User: How can a small protein grip a helical surface where greasy side chains lie among charged ones? It has to bury the former without stranding the latter away from water. My target is the DNA repair protein RadC from Bacillales.

Target sequence: MSIRSPEDAHQLAASYIADEDREVLLVLMLNTKNQVVGLHRAHIGSLNASIVHPREVMKCAILNNAASIIVSHQHPSGDPTPSREDIDITKRLAEAGKILGIEVLDHVIVTHTGNHVSLREKGHL

Starting minibinder: DIEMRGELLIGFQPLYAELFREYMEAIRQGAPKSEIKMYARALRALGKELGINIPANKREYKEWKRENQ

Co-folded model of the target and the binder:
């Protein structure tokens, strides 16, 4: 499956995580043709606490030989507005990607109501 | 950002050590060649960014292990 837009990422991510009752981080690993070559669910465990260290996300991406990644998580509240923590982890992941040559294309927040926000479109990437 | 980059690089050192331990365990357990190659590729990629030379064969591995104990 190829990811060509935030909407493509939203649809795929929502099918995996939108109905979770806890925040779950999904990592979509892409090849140079933007085809999904790997998918990883990182369990965050608590509300709005993004405690995922960039090295854990990047370990997965390196092992799958990803050219790029898209990360996604859901807001169980139904409000896709990024928190400060969402923005901070996005910036840290982007910098980790620059070091490792694995581009972070976007961070997409999904909800069970079908709303989504692309942090790239909001200027946080 | 210089501070963020430095913090991330420090965090990648223990990631390398973790991957190397997993690589050695996969070899010890007789894991499929595809799994061993996955770890070798990851270690080469990460080591390149960290400036770490990776043993290319069994002899170099033994030398590396002796020098890094």
């Amino acid at each position: 499956m190829s990811i060509r837009s935030p909407e493509d990422a939203h649809q795929l991510a929502a099918s995996y995580i939108a109905d979770e009752d806890r925040e779950v981080l999904l990592v979509l690993m892409l090849n140079t043709k933007n085809q999904v070559v790997g998918l990883h669910r990182a369990h965050i465990g608590s509300l709005n606490a993004s405690i995922v260290h960039p090295r854990e996300v990047m370990k997965c991406a390196i092992l799958n030989n990803a050219a790029s990644i898209i990360v996604s998580h859901q807001h169980p509240s139904g409000d896709p507005t990024p928190s400060r923590e969402d923005i901070d982890i996005t910036k840290r992941l982007a910098e980790a990607g620059k070091i490792l040559g694995i581009e972070v294309l976007d961070h997409v927040i999904v909800t069970h109501t079908g709303n989504h926000v692309s942090l790239r479109e909001k200027g946080h990437l | 950002d210089i501070e963020m980059r430095g913090e991330l690089l420090i965090g990648f050192q223990p990631l390398y050590a973790e991957l190397f331990r997993e690589y050695m365990e996969a070899i010890r357990q007789g894991a499929p060649k595809s799994e061993i190659k996955m770890y070798a590729r990851a270690l080469r990629a990460l080591g390149k960014e960290l400036g770490i030379n990776i043993p290319a064969n069994k002899r170099e591995y033994k030398e590396w292990k002796r020098e890094n104990q």

Reply: That depends on how each side chain suits its neighbours in size and chemistry. The structures and outcomes here are all computed predictions about the interface, not measurements.

User: In the binder's second helix, Glu49 rests against target Leu100. What does changing glutamate 49 to alanine do?

Reply: Predicted affinity increases, and this variant becomes the current lead. Ala49 touches target Ile99 as well as Leu100, a nonpolar patch that probably suits a methyl group better than a carboxylate.

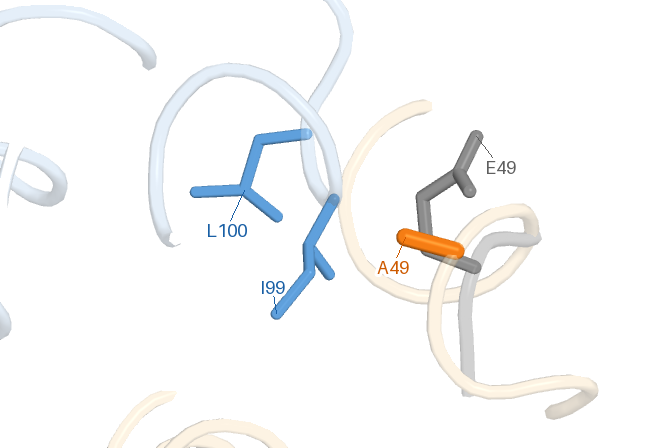
Glutamate 49 to alanine, with the old side chain gray, the new one orange, and target Ile99 and Leu100 blue. In every panel, a dashed line is a polar contact in that particular model; only those that persist from model to model count as bonds in the text.

User: What about leucines 8 and 9 to glutamine, with glutamate 18 to arginine? Leu8 contacts target Pro54, Glu95, Ala96 and Ile99, Leu9 shares Ile99, and Glu18 pairs with target Lys59.

Reply: This is expected to be a far weaker binder, with no reliable pose. Polar groups on a greasy patch and charge repulsion could both contribute.

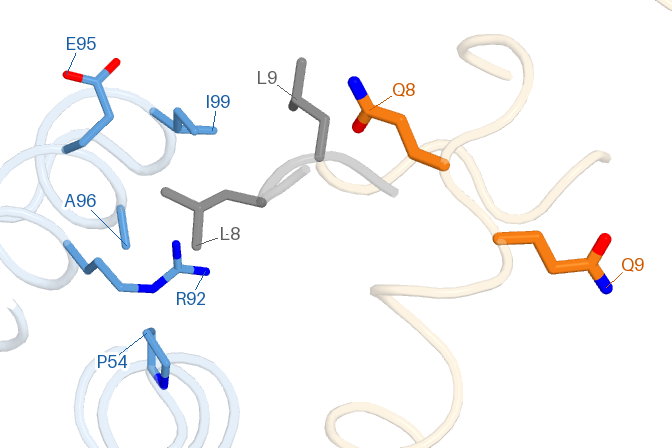
Leucines 8 and 9 to glutamine, overlaid on the lead's pose near target Pro54, Ala96 and Ile99.

User: Suppose we change arginine 5 to leucine, leucine 9 to tyrosine and leucine 19 to tryptophan?

Reply: In the lead, Arg5 touches target Glu95 and Ile99, Leu9 meets Ile99, and Leu19 lies against target Lys59 and Leu63. The modelled interface deteriorates sharply, leaving the binder's placement uncertain. The larger rings may not fit, though no substitution is isolated.

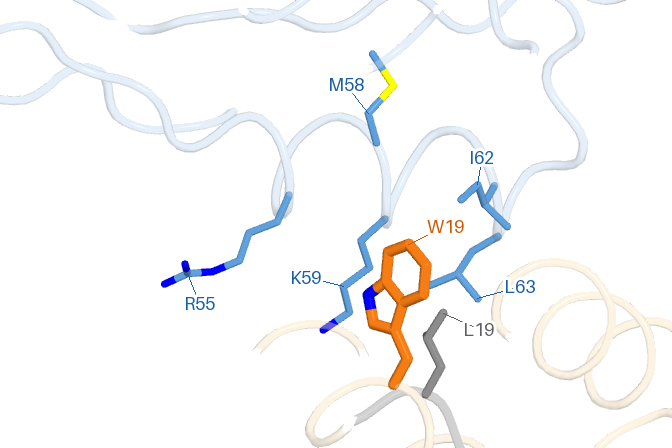
Leucine 19 to tryptophan beside target Lys59, Ile62 and Leu63.

User: Binder Glu18, Arg41 and Leu46 meet target Lys59, Asn65 and Ile62, respectively. How about glutamate 18 to asparagine, arginine 41 to glutamine and leucine 46 to valine?

Reply: Together they are expected to reduce affinity greatly. No dependable pose emerges, but the shorter side chains might fall short of their partners.

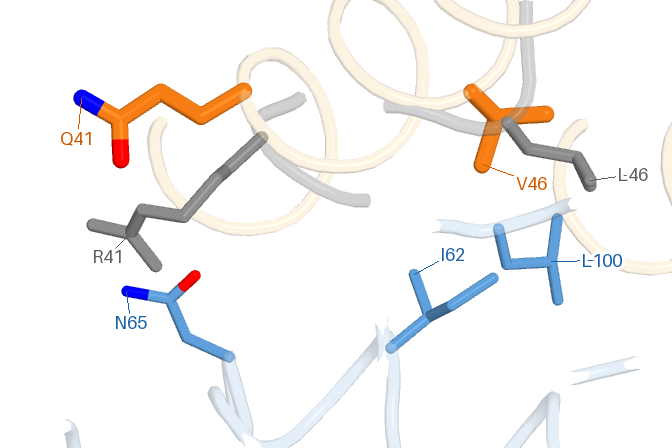
Leucine 46 to valine and arginine 41 to glutamine, overlaid on the lead's pose near target Ile62 and Asn65.

User: And alanine 42 to isoleucine, where the binder sits against target Ile62 and Leu63?

Reply: Predicted affinity decreases steeply, and the binder cannot be placed with confidence. The helices probably approach too closely here for a branched side chain.

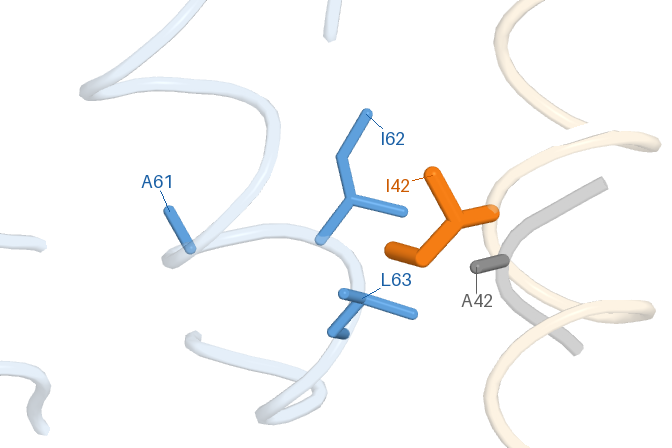
Alanine 42 to isoleucine, overlaid on the lead's pose near target Ile62 and Leu63.

User: What happens with glycine 11 to glutamate, serine 34 to lysine and asparagine 57 to tyrosine? Gly11 grazes target Arg55, while the others lack steady contacts.

Reply: The variant is expected to be a stronger binder, so all three carry forward. Glu11 lies against target Arg55, hydrogen-bonds to its backbone and forms a salt bridge with target Arg92, although binder Phe12 loses target Met58. Lys34 and Tyr57 gain no steady contacts, which suggests Glu11 is responsible without proving it.

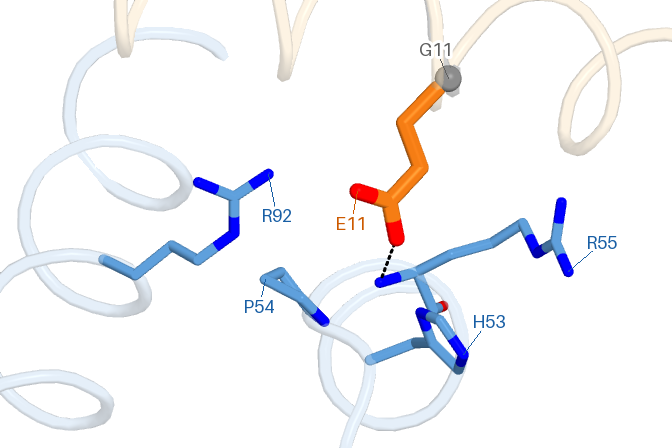
Glycine 11 to glutamate near target Arg55 and Arg92.

User: Given those contacts with two target arginines, what about glutamate 11 to lysine?

Reply: The modelled interface deteriorates. Lys11 puts positive charge near target Arg92, and repulsion likely outweighs the contacts binder Phe12 gains with target Arg55 and Met58.

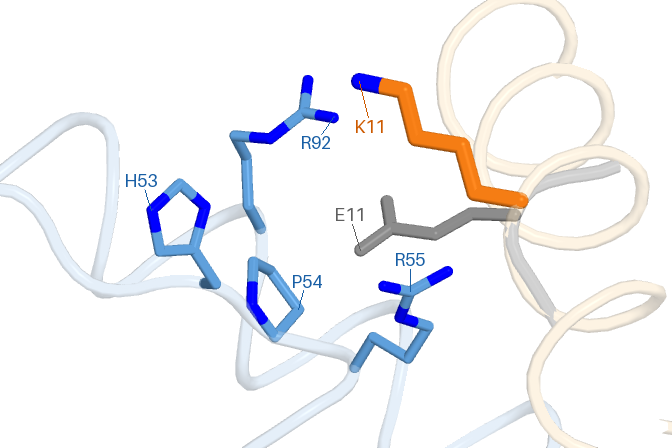
Glutamate 11 to lysine near target Arg55 and Arg92.

User: Binder Met38 leans on target Leu63. How does methionine 38 to alanine fare?

Reply: It is expected to reduce affinity. Ala38 hardly reaches Leu63, presumably leaving that hydrophobic surface less covered.

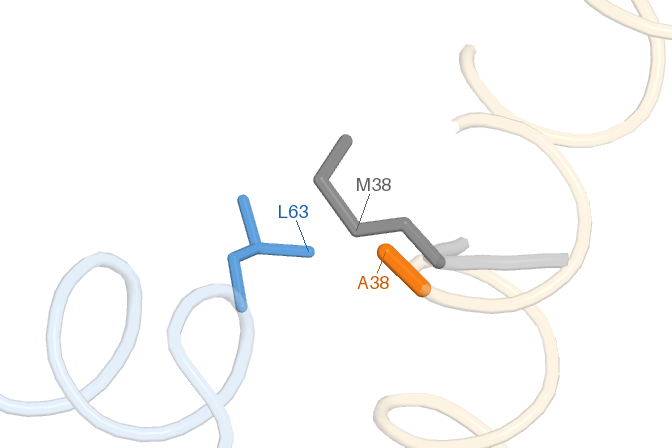
Methionine 38 to alanine beside target Leu63.

User: Consider methionine 4 to isoleucine, leucine 15 to arginine and glutamate 22 to asparagine.

Reply: Met4 contacts target Arg92 and Glu95, Leu15 lies along target Arg55 and Lys59, and Glu22 pairs with that lysine. Predicted affinity falls greatly, with no trustworthy pose. Adding a cation and removing an anion beside basic target residues is a plausible cause.

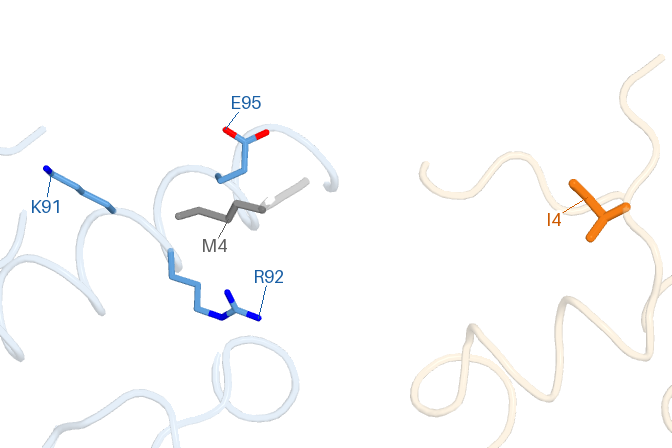
Methionine 4 to isoleucine, overlaid on the lead's pose near target Arg92 and Glu95.

User: What of phenylalanine 12 to valine, with leucine 15 and glutamate 18 both to histidine? Phe12 covers target Ala96, Ile99 and Leu100, and the other two share target Lys59.

Reply: A much weaker binder is expected, and its position is unresolved. Losing both the ring's bulk and a salt bridge could explain this.

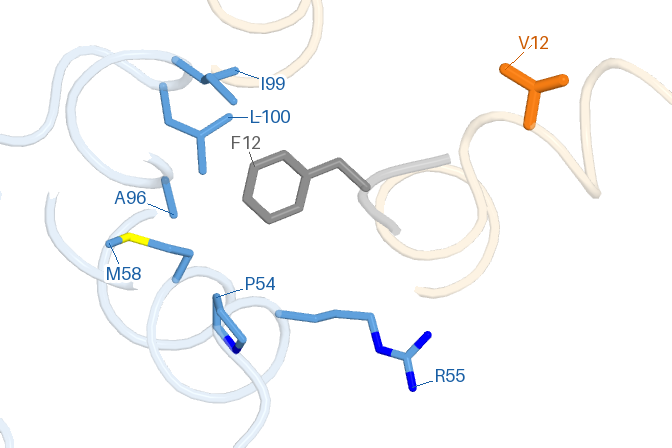
Phenylalanine 12 to valine, overlaid on the lead's pose near target Ala96, Ile99 and Leu100.

User: And leucine 8 to methionine, glutamate 11 to valine and leucine 46 to asparagine?

Reply: The originals meet the target's Ala96 patch, its Arg55 and Arg92, and its Ile62, respectively. The modelled interface deteriorates severely, and no new contacts can be trusted. Valine cannot form a salt bridge, and polar asparagine probably suits Ile62 poorly.

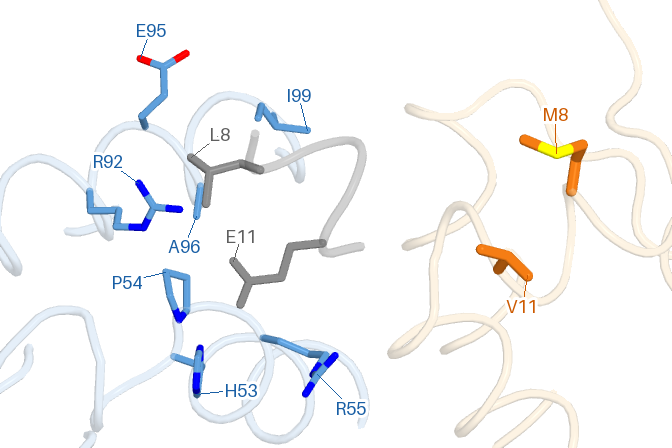
Leucine 8 to methionine and glutamate 11 to valine, overlaid on the lead's pose near target Arg55, Arg92 and Ala96.

User: Take aspartate 1 to arginine, phenylalanine 12 to methionine and leucine 15 to glutamate. Asp1 only brushes target Glu95, Phe12 covers the patch around target Ile99, and Leu15 flanks target Arg55 and Lys59.

Reply: Predicted affinity drops sharply, without a settled pose. Glutamate looks complementary to those basic residues, but any attraction may fail to repay lost hydrophobic packing at binder positions 12 and 15.

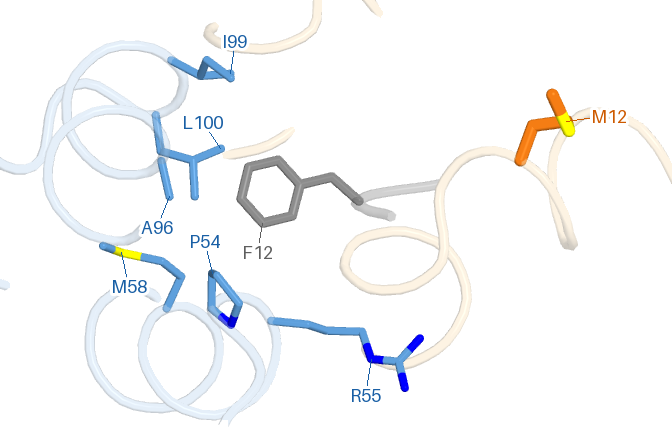
Phenylalanine 12 to methionine, overlaid on the lead's pose near target Ala96, Ile99 and Leu100.

User: What about leucine 19 to glutamine alone, against target Lys59 and Leu63?

Reply: This is expected to be a far weaker binder. Gln19 scarcely touches either residue, and binder Ala42 loses target Ile62. The leucine seems to support the surrounding packing too.

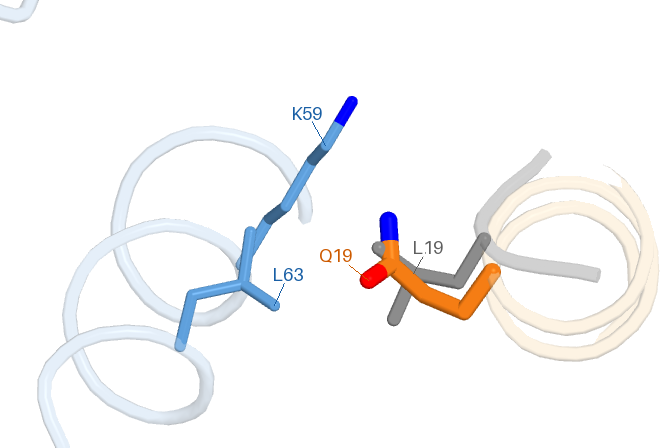
Leucine 19 to glutamine beside target Lys59 and Leu63.

User: Binder Glu18 lies against target Lys59 in a salt bridge. What does glutamate 18 to threonine do?

Reply: Predicted affinity decreases. Short, neutral Thr18 makes only glancing contact with the lysine, so the missing charge pair is the likely cost.

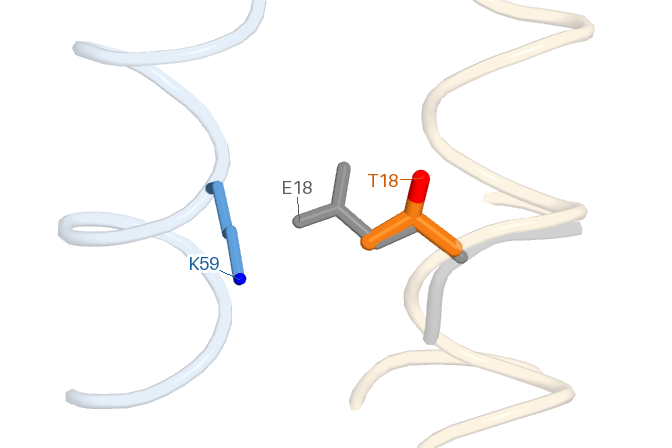
Glutamate 18 to threonine beside target Lys59.

User: How about proline 14 to glutamate? The proline just skims target Arg55.

Reply: The substitution is expected to enhance affinity, and it joins the current lead. Binder Glu14 and Glu18 both form salt bridges with Arg55, and Phe12 regains target Met58, while Glu11 loses its bridge to target Arg92. Better charge pairing around Arg55 probably helps, as may removing proline from a helix.

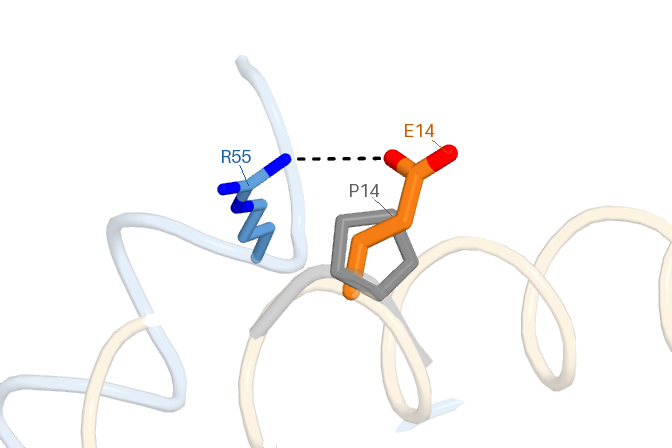
Proline 14 to glutamate beside target Arg55.

User: What follows from methionine 4 to alanine, glutamate 11 to phenylalanine and leucine 46 to threonine? Met4 contacts target Arg92 and Glu95, Glu11 now only grazes target Arg55, and Leu46 meets target Ile62.

Reply: The modelled interface deteriorates greatly. Phe11 reaches target Pro54, Arg55, Met58 and Ala96, but Ala4 loses steady contact, Thr46 hardly meets Ile62, and binder Arg5 loses its bridge to target Glu95. The ring apparently cannot offset these losses, and might cause some.

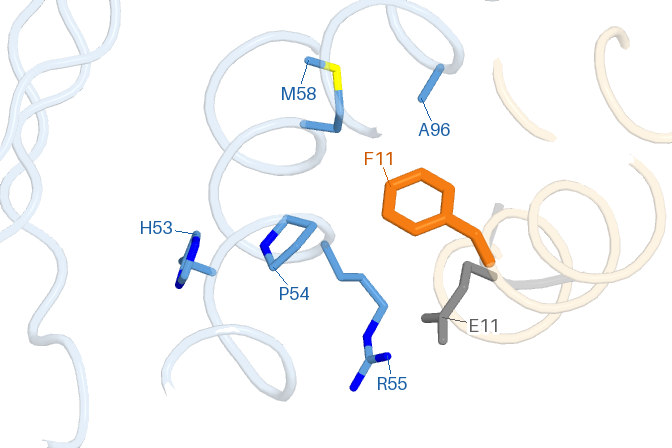
Glutamate 11 to phenylalanine among target Pro54, Arg55, Met58 and Ala96.

User: And isoleucine 2 to leucine, at a position without steady target contact?

Reply: Predicted affinity is essentially unchanged, so the lead keeps Ile2. Leu2 also stays off the target, which likely explains the indifference.

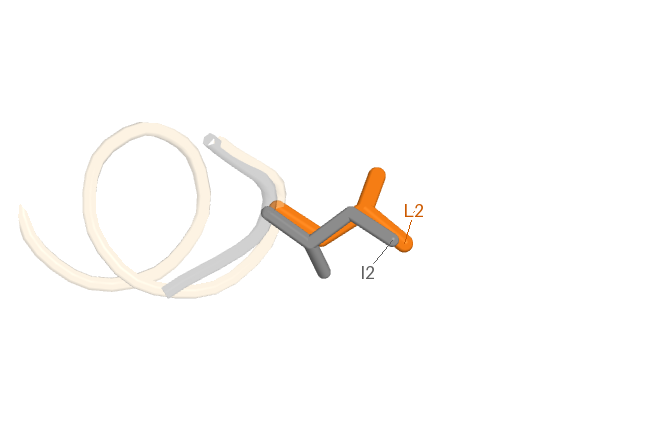
Isoleucine 2 to leucine, with no target residue close enough to draw.

User: What about glutamate 11 to methionine, phenylalanine 12 to tryptophan and glutamate 14 to glutamine?

Reply: Glu11 brushes target Arg55, Glu14 pairs with it, and Phe12 covers target Met58, Ala96, Ile99 and Leu100. The combination is expected to reduce affinity greatly. Met11 touches target Pro54 and Arg55, Trp12 adds Arg55, and Gln14 trades the salt bridge for a hydrogen bond. Binder Leu8 loses target Pro54 and Arg92, so added bulk may be shifting the helix as charge pairing weakens.

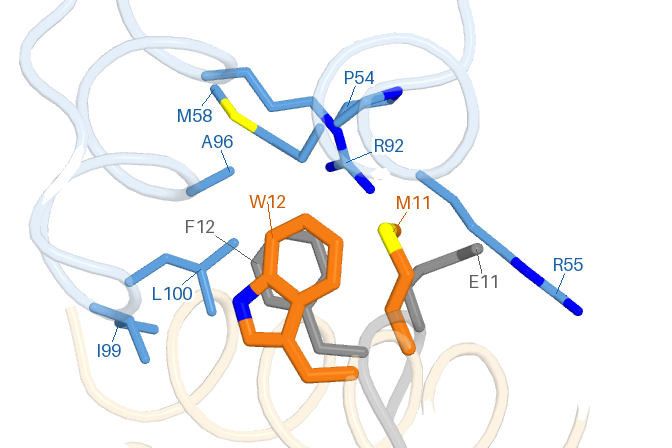
Phenylalanine 12 to tryptophan and glutamate 11 to methionine near target Pro54, Arg55, Met58 and Ile99.

User: Which design comes out best, and what does this target want?

Reply: The best carries glutamate 49 to alanine, glycine 11 to glutamate, serine 34 to lysine, asparagine 57 to tyrosine and proline 14 to glutamate. Its interface is confidently modelled, and it is expected to be a far stronger binder than the start.

Final sequence: DIEMRGELLIEFQELYAELFREYMEAIRQGAPKKEIKMYARALRALGKALGINIPAYKREYKEWKRENQ

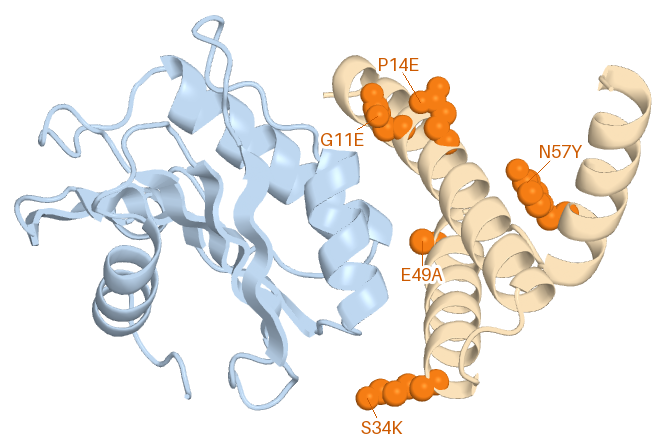
The whole final complex, with the target pale blue, the binder pale orange and side chains that differ from the start as orange spheres.

The predictions favor a closely fitted hydrophobic core. Binder Leu8, Leu9 and Phe12 cover the patch around target Ile99, while Leu19, Met38 and Leu46 cover target Ile62 and Leu63. Single substitutions support Leu19 and Met38, and small alanines at binder positions 42 and 49. The case for the others, and for binder Leu15, rests on contacts and combined changes.

Around that core, they favor complementary charges: binder glutamates 14, 18 and 22 facing target Arg55 and Lys59, Glu7 facing target Arg92, and Arg5 facing target Glu95. At binder position 11, glutamate is preferred to lysine. They argue against making the core leucines polar, adding bulk at position 42, or placing positive charge beside the target's basic residues.